The target was a DUF3617 family protein from Alphaproteobacteria.

Target sequence: MRAIACMFPLLFATACGGGEAEVNEAAPVATTIVAGQWELASEVTDFRSVDQGQPTIDTPVGTRSTGAACVGADTRPPTAFFAGEGYACEYGAYYVRNGRINVTLACTREGLSGSIPISAEGRITADGVEFTRTIRTVLVGDGDVEISANVTGRRTGDCAPEANDSEDNAAAPAG

Starting binder sequence: DDFDDFFEDDEDLEEYLKQFVFLFEFYKGRGLRPSRRYRRRFRRFLRKYRRRIPRREYRRYMRDL

In silico complex, binder last:
């Protein structure tokens, strides 16, 4: 029957009709985004012009991009973790608890006038994070777009040390 | 899902509520509507926690969503 054969096979080829081998991965119940260096990959899944103008942000469905972020201990990630590149953002709301991600950002983009709310909705997974990024621009005088992307992220290690050594004054704040 | 198992205290719930309210107020102030998915999720949340949300705010959100 299933009981004995399913307990030990970490080998995926030994499926015993129960699929219980998947529980043996001992996936940690991550409740927050762990400090460290992160690599993020996104792929646009929906792109819409929400007015008649030429889109000022041109990322058609299937556009891929990558990013990196250093998440510090006891701090929120840099906003680019959720927003991607090219935006200057502040958190509007930050909820990352119990493995859930529900974040909103108030952003701007150089060269564009207006507001760009960005939201991220998803979860922390055994492999890192998965979330949907939704960008909907509210621009003055430019074509507005709504963009959704699937984003996955993985922690790849510790953040690189600051580019200074404390022995020298190069680490000293400018102030 | 089941938001009720989710929040340890009122401060936790208030923090979660902020992510809805931020977009609600943002779009409402500009005469725009949030996405259908967002509105359905917010309505769901409001109904599940209506006892912990001031009645006037609950009615305001439900009316304008």
């Amino acid at each position: 029957m299933r009981a004995i054969a399913c307990m030990f096979p970490l080998l995926f080829a030994t499926a015993c009709g129960g699929g219980e081998a998947e529980v043996n991965e001992a996936a940690p119940v991550a409740t927050t985004i762990v400090a460290g260096q992160w690599e993020l990959a996104s792929e646009v899944t929906d792109f819409r012009s929400v007015d008649q103008g030429q889109p000022t942000i041109d990322t058609p469905v299937g556009t891929r991009s990558t990013g990196a972020a250093c998440v510090g201990a006891d701090t929120r990630p840099p906003t680019a973790f959720f927003a991607g590149e090219g935006y200057a953002c502040e958190y509007g709301a930050y909820y990352v608890r119990n493995g859930r991600i529900n974040v909103t950002l108030a952003c701007t983009r150089e060269g564009l006038s207006g507001s760009i709310p960005i939201s991220a909705e998803g979860r922390i997974t055994a492999d890192g994070v998965e979330f949907t990024r939704t960008i909907r621009t509210v621009l003055v005088g430019d074509g507005d777009v709504e963009i959704s992307a699937n984003v996955t992220g993985r922690r790849t290690g510790d953040c690189a040390p600051e580019a200074n050594d404390s022995e020298d004054n190069a680490a000293a704040p400018a102030g | 899902d089941d938001f009720d198992d989710f929040f340890e205290d009122d401060e936790d719930l208030e923090e979660y509520l902020k992510q809805f309210v931020f977009l609600f107020e943002f779009y409402k102030g500009r005469g725009l509507r949030p996405s259908r998915r967002y509105r359905r999720r917010f309505r769901r949340f409001l109904r599940k926690y209506r006892r912990r949300i001031p009645r006037r705010e609950y009615r305001r959100y439900m009316r304008d969503l």

All structures and effects on binding described here came from computation rather than experiment.

## Variant 1: Glu15Asp

Glu15, in the binder's first helix, made only marginal contact with target Tyr95. Shortening it to aspartate was computed to be unfavorable, and the starting design remained the baseline. Asp15 sat more closely against Tyr95, and binder Gln19 gained contact with target Ala93, so the contacts did not explain the decline.

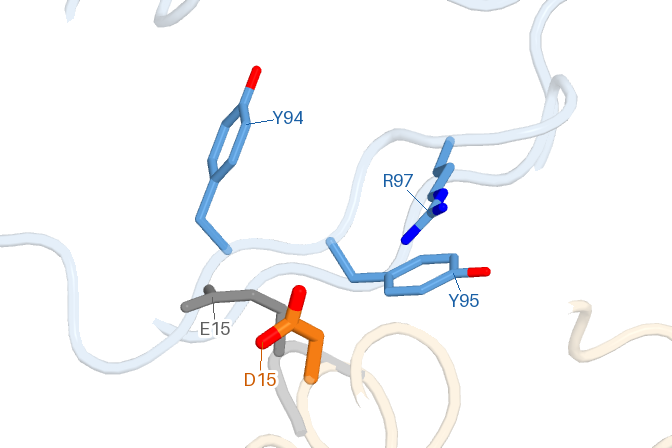
Glu15Asp, with the old side chain in gray, the new one in orange, and target Tyr94, Tyr95 and Arg97 in blue. Dashes in these pictures mark polar contacts in a single prediction; the text goes by what most predictions agree on, which may be fewer bonds.

## Variant 2: Tyr27Gln

Glutamine replaced binder Tyr27, a first-helix residue that lay against target Pro117 and Arg136. The substitution was predicted to be deleterious and was not kept. Gln27 only grazed Pro117, and binder Phe26 lost contact with target Val138. A flexible amide probably could not cover the proline and arginine as the flat aromatic ring had.

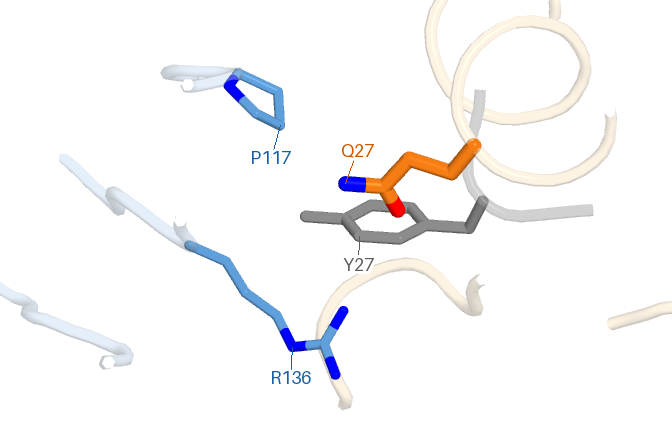
Tyr27Gln beside target Pro117 and Arg136.

## Variant 3: Phe7Ser

Phe7, in the binder's N-terminal loop, rested on target Tyr95 and was changed to serine. This was computed to be strongly unfavorable, leaving the baseline unchanged. Ser7 made no consistent contact, and binder Phe22 separated from target Ala106. A new hydrogen bond from binder Asp12 to target Asn98 apparently did not offset the lost aromatic packing.

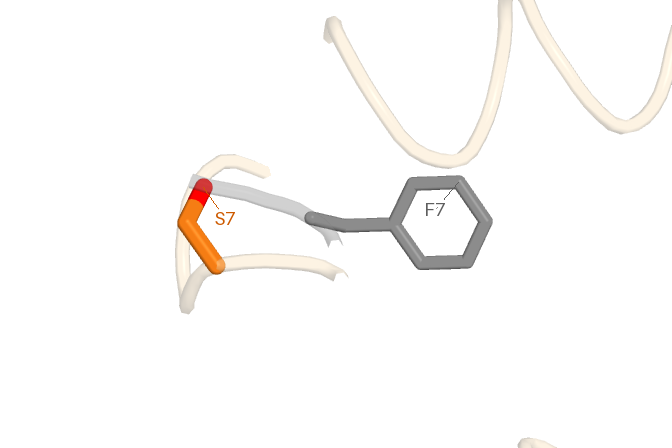
Phe7Ser, with the previous binder superimposed on the new pose and no target residue near enough to draw.

## Variant 4: Leu23Thr

Binder Leu23, which met target Thr104 from the first helix, was exchanged for threonine. The variant was predicted to be deleterious and was dropped. Thr23 scarcely reached Thr104, and binder Phe26 lost its contact with target Val138. The shorter, more polar side chain likely filled the space poorly, and its β-branching is also less suited to a helix.

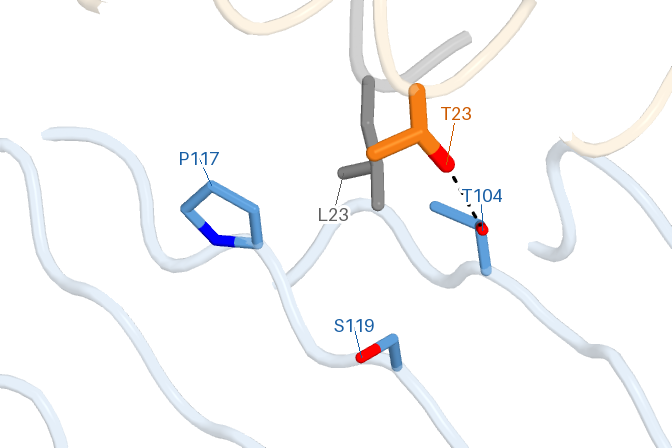
Leu23Thr with target Thr104, Pro117 and Ser119.

## Variant 5: Tyr16Ser

Serine was placed at binder Tyr16, which packed from the first helix against target Tyr95 and Asn102 and hydrogen-bonded to target Arg100. The change was computed to be highly unfavorable, and tyrosine was retained. The variant could not be placed reliably on the target, so no new contacts could be assigned. Tyr16 appeared to be an anchor, for which a hydroxyl without the ring's surface and reach was insufficient.

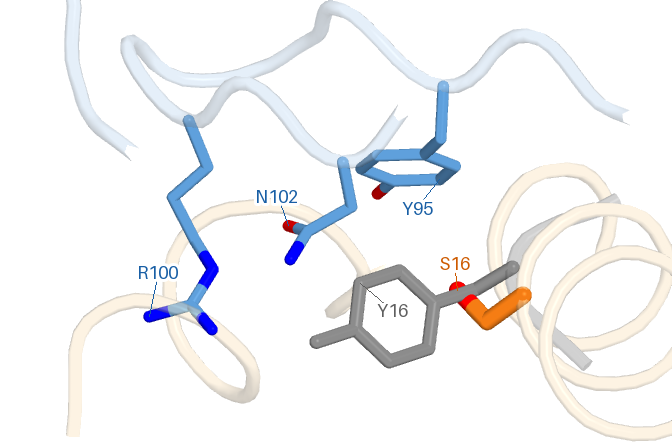
Tyr16Ser superimposed on the baseline pose, with target Tyr95, Arg100 and Asn102.

## Variant 6: Phe26Leu

In the binder's first helix, Phe26 covered target Ser115, Pro117 and Val138. Its replacement by leucine was predicted to be strongly deleterious and was discarded. Leu26 reached Pro117 and Val138 but not Ser115. Binder Phe22 gained contact with Pro117, while binder Leu23 came away from target Thr104. Hydrophobicity alone seemed inadequate here without the breadth of a phenyl ring.

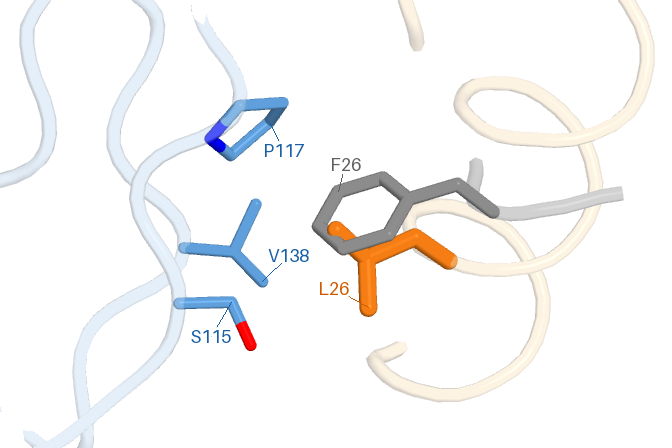
Phe26Leu facing target Ser115, Pro117 and Val138.

## Variant 7: Phe26Trp

The same binder phenylalanine, spanning target Ser115, Pro117 and Val138, was next enlarged to tryptophan. This was computed to be unfavorable, though less so than leucine, and Phe26 stayed. Trp26 held on to Ser115 and Pro117 but lost Val138. Each replacement gave up a different part of the patch, suggesting that phenylalanine best matched its size and shape.

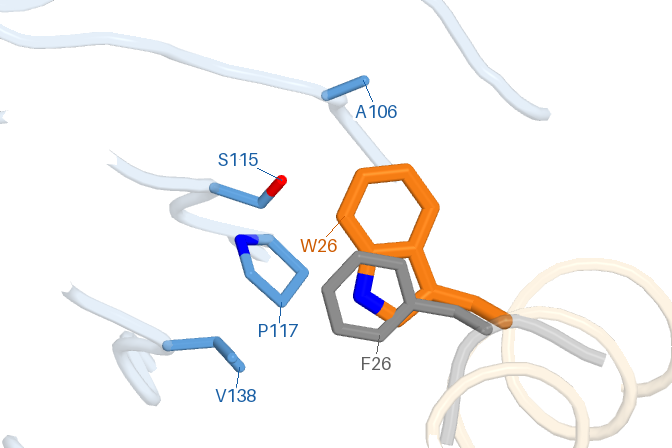
Phe26Trp with target Ala106, Ser115, Pro117 and Val138.

## Variant 8: Arg30Lys

Arg30, near the end of the binder's first helix, leaned on target Val138. Lysine at this position was predicted to be neutral, and the baseline kept arginine. Lys30 preserved the contact, probably because both residues offer valine a flexible hydrocarbon stem while their charged tips can remain solvated.

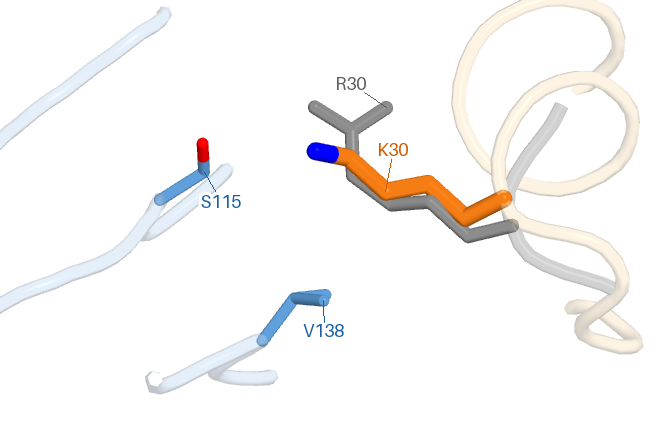
Arg30Lys near target Ser115 and Val138.

## Variant 9: Lys18Gln

Glutamine removed the positive charge of binder Lys18, a first-helix residue that just brushed target Ala93. The substitution was computed to be neutral and was not adopted. Gln18 was equally peripheral, which likely accounted for the tolerance. Binder Asp12 gained a hydrogen bond to target Asn98, and binder Glu15 a salt bridge to target Arg97, without an evident net benefit.

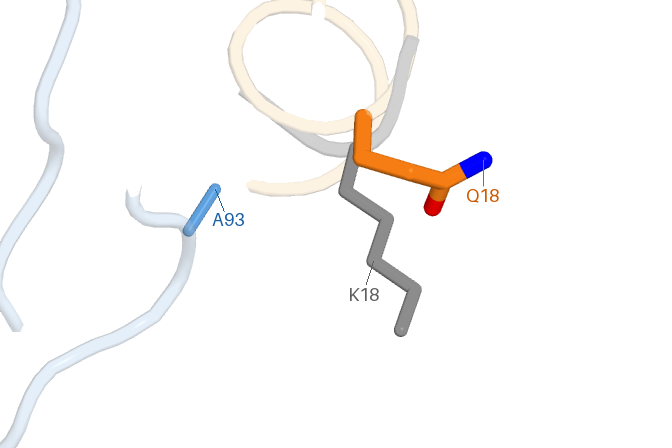
Lys18Gln alongside target Ala93.

## Variant 10: Leu23Gly

This substitution deleted the side chain with which binder Leu23 contacted target Thr104. It was predicted to be severely deleterious and was rejected. No dependable binding arrangement emerged. Glycine both removes packing surface and loosens helices, and either effect could have contributed. Together with the threonine result, this suggested a need for a sizable nonpolar, helix-favoring residue.

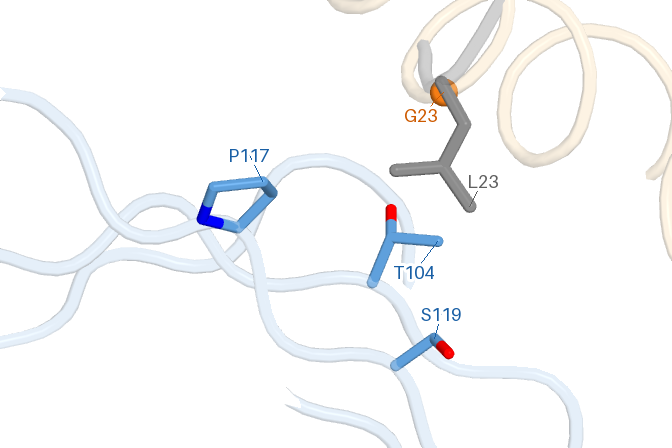
Leu23Gly overlaid on the baseline pose, with target Thr104, Pro117 and Ser119.

## Variant 11: Tyr16Val

Valine took the place of binder Tyr16, the partner of target Tyr95, Arg100 and Asn102. The variant was computed to be strongly unfavorable, so the baseline stood. As with serine, the binder's position on the target became uncertain. Neither a small polar nor a compact hydrophobic side chain sufficed, which pointed to the importance of tyrosine's long, hydroxyl-tipped aromatic group.

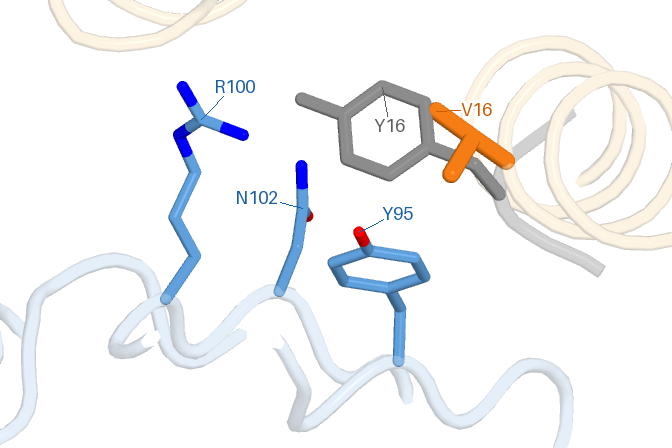
Tyr16Val with target Tyr95, Arg100 and Asn102.

## Variant 12: Tyr27Glu

Binder Tyr27, lying across target Pro117 and Arg136, was changed to negatively charged glutamate. The substitution was predicted to be deleterious and was set aside. Glu27 formed a salt bridge with Arg136 but no longer covered Pro117, and binder Phe26 lost contact with target Val138. As with glutamine, the missing ring was the likely cause, and charge complementarity did not appear to make up for it.

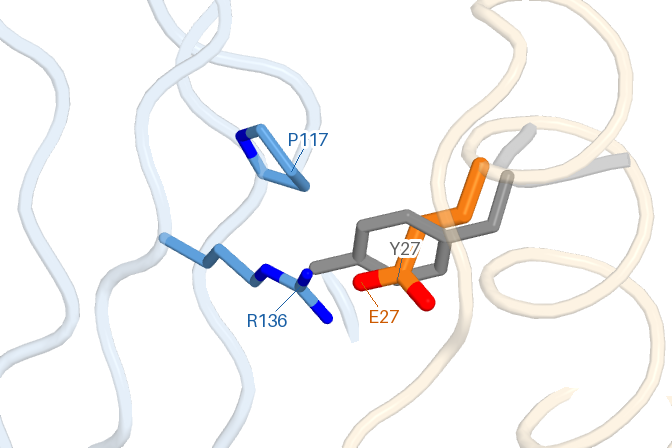
Tyr27Glu next to target Pro117 and Arg136.

## Variant 13: Arg30Trp

Tryptophan was introduced at binder Arg30, which adjoined target Val138. This change was computed to be unfavorable and was not retained. Trp30 still met Val138, so the contacts offered no explanation. Since lysine had been tolerated, the position may have preferred a flexible, positively charged side chain to a rigid, bulky one.

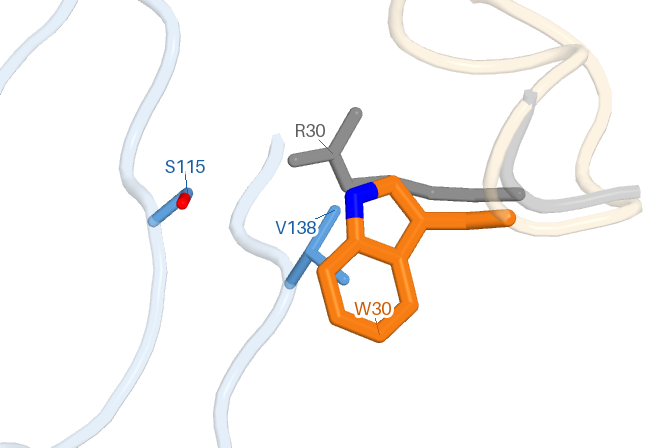
Arg30Trp with target Ser115 and Val138.

## Variant 14: Pro34Gly

Pro34, in the loop between the binder's helices, had no persistent contact with the target. Replacing it with glycine was predicted to be beneficial, and this variant became the baseline. Gly34 only skimmed target Arg136, but neighboring binder Ser35 now settled against target Glu146. The gain came although binder Arg36 approached the like-charged target Arg48 and binder Phe22 left target Ala106. Removing proline's backbone constraint plausibly let the loop fit the target more closely.

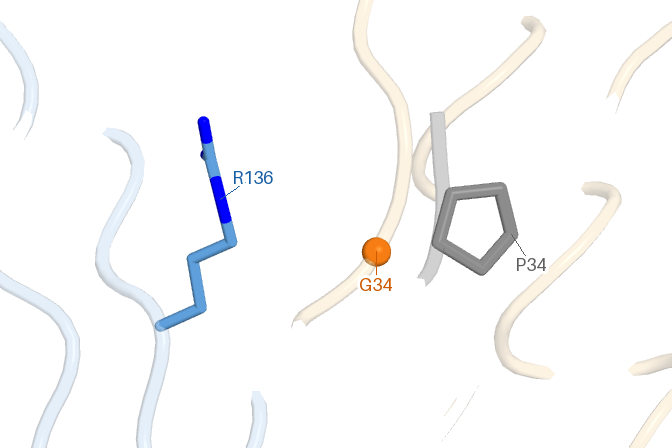
Pro34Gly near target Arg136.

## Variant 15: Glu15Phe

In the new baseline, binder Glu15 lay against target Tyr95 and Arg97. Phenylalanine at this first-helix position was computed to be highly unfavorable and was not carried forward. Phe15 contacted target Tyr94 and Tyr95, and the binder shifted. Binder Phe6 left Tyr95, while binder Tyr27 lost both its contact with target Pro117 and its hydrogen bond to the backbone of target Arg136. Binder Arg37 gained a salt bridge to target Asp46 but also neared target Arg48.

The new ring may have drawn the helix out of register. Given the aspartate result, both the length and the charge of glutamate seemed to matter.

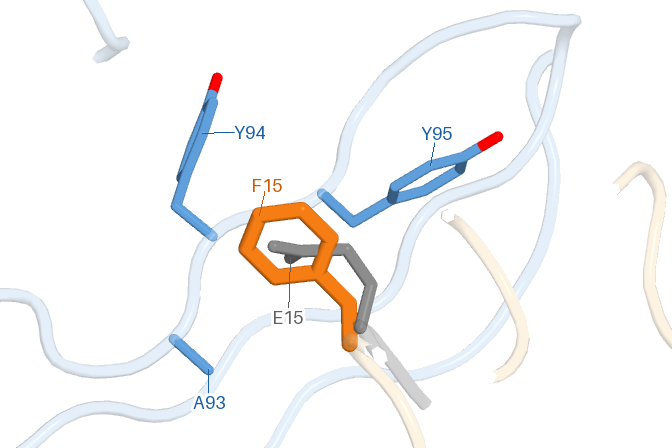
Glu15Phe, with the previous binder superimposed on the new pose, beside target Ala93, Tyr94 and Tyr95.

## Variant 16: Tyr38His

Histidine replaced Tyr38, a residue of the binder's second helix that did not consistently touch the target. The substitution was computed to be favorable and joined Pro34Gly in the baseline. His38 made no lasting contact either, and the only contact change was that binder Phe6 no longer rested on target Tyr95. The interface therefore did not account for the improvement.

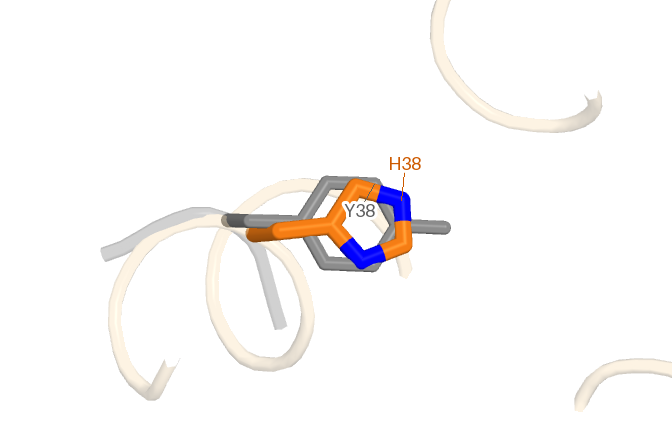
Tyr38His, with no target residue close enough to be shown.

## Variant 17: Tyr27Gln

Glutamine was tried again at binder Tyr27, which by now contacted target Pro117, Arg136 and Val138 and hydrogen-bonded to the Arg136 backbone. On this baseline it was predicted to be strongly deleterious, and tyrosine remained. Gln27 made only glancing contact with Pro117 and Arg136, although binder Arg30 regained contact with Val138. The penalty exceeded that in variant 2, probably because the tyrosine now had more interactions to lose.

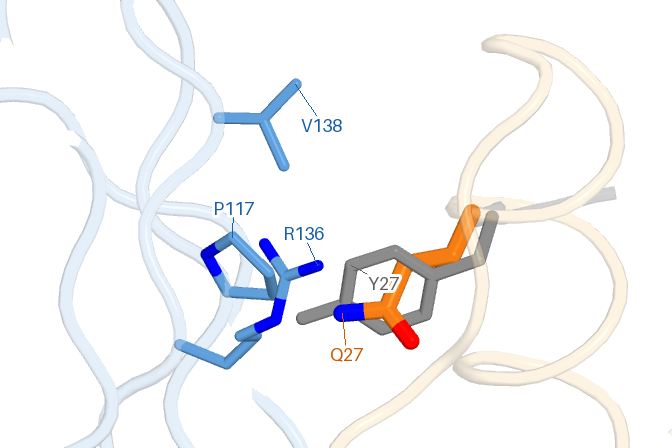
Tyr27Gln with target Pro117, Arg136 and Val138.

## Variant 18: Gln19Pro

Binder Gln19, which abutted target Asn102 from within the first helix, was changed to proline. This was predicted to be beneficial and was added to the baseline. Pro19 nestled against target Ala93 as well as Asn102. Binder Tyr16 traded its side-chain hydrogen bond to Asn102 for a backbone one and gained a hydrogen bond to target Glu121. Binder Phe20 also packed against Glu121, while binder Arg41 ceased to do so.

Proline usually disrupts helices, but here its compact ring, perhaps with a local backbone adjustment, seemed to seat the helix better on the target's strands.

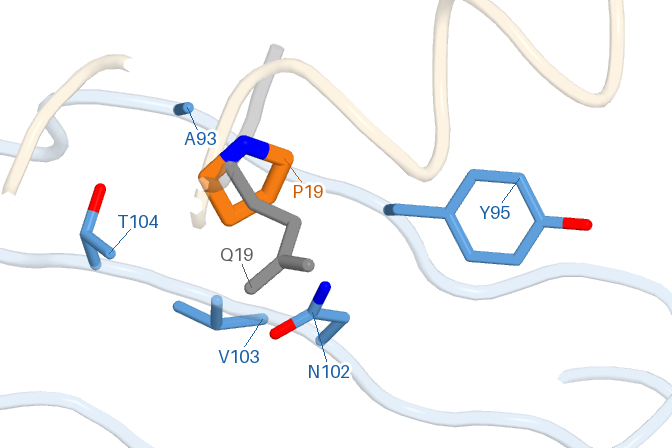
Gln19Pro among target Ala93, Tyr95, Asn102, Val103 and Thr104.

## Variant 19: Ser35Trp

Ser35, in the binder's connecting loop, fitted against target Arg136 and Glu146. Enlarging it to tryptophan was computed to be strongly unfavorable, and serine was kept. Trp35 found no stable contact, binder Tyr27 and Arg33 lost their hydrogen bonds to Arg136, and binder Glu11 lost its salt bridge to target Arg97. Binder Arg37 gained a salt bridge to target Asp46 but lay against the like-charged target Arg48. The indole was probably too large for this site and displaced the loop.

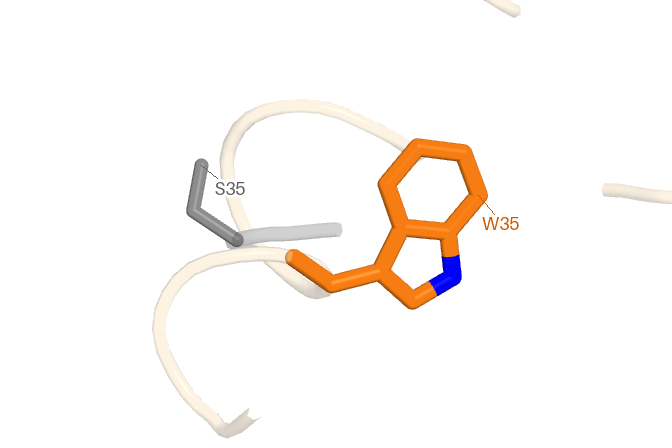
Ser35Trp, with the previous binder overlaid on the new pose and no target residue within drawing range.

## Final design

The best design was variant 18, which carried Gln19Pro/Pro34Gly/Tyr38His. Relative to the starting binder, the combination was computed to be strongly favorable, and its interface was predicted with confidence.

Final binder sequence: DDFDDFFEDDEDLEEYLKPFVFLFEFYKGRGLRGSRRHRRRFRRFLRKYRRRIPRREYRRYMRDL

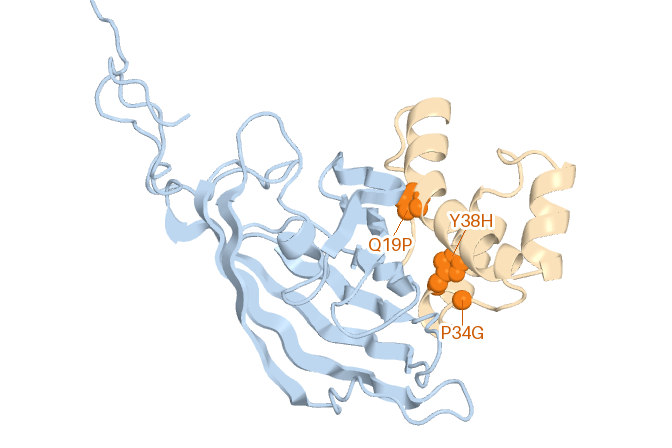
The final complex, with the target in pale blue, the binder in pale orange and the Gln19Pro/Pro34Gly/Tyr38His side chains as orange spheres.

## What the predictions favored

The predictions favored a helix that laid large side chains across the target's strands. Binder Tyr16 engaged target Tyr95, Asn102 and Glu121, and binder Leu23 covered target Thr104. Binder Phe26 and Tyr27 shared the patch formed by target Ser115, Pro117, Arg136 and Val138. Every replacement tried at these positions was predicted to weaken binding. Binder Phe7 was also much preferred to serine in the starting design, although it was not among the final contacts.

Complementary charges flanked this core. Binder Glu11, Asp12 and Glu15 gathered at target Arg97, binder Arg36 paired with target Asp46, and binder Arg37 and Arg41 paired with target Glu121. Of these, only Glu15 was varied, and glutamate was preferred. Elsewhere in the binder, the predictions favored proline at 19, a long basic residue at 30, glycine at 34 and a small residue such as serine at 35, as well as histidine at 38 for reasons that remained unclear.

The changes to avoid were shrinking the binder's aromatic or leucine anchors, trading ring packing for a salt bridge at 27, enlarging Phe26, and adding bulky aromatics at 15, 30 or 35.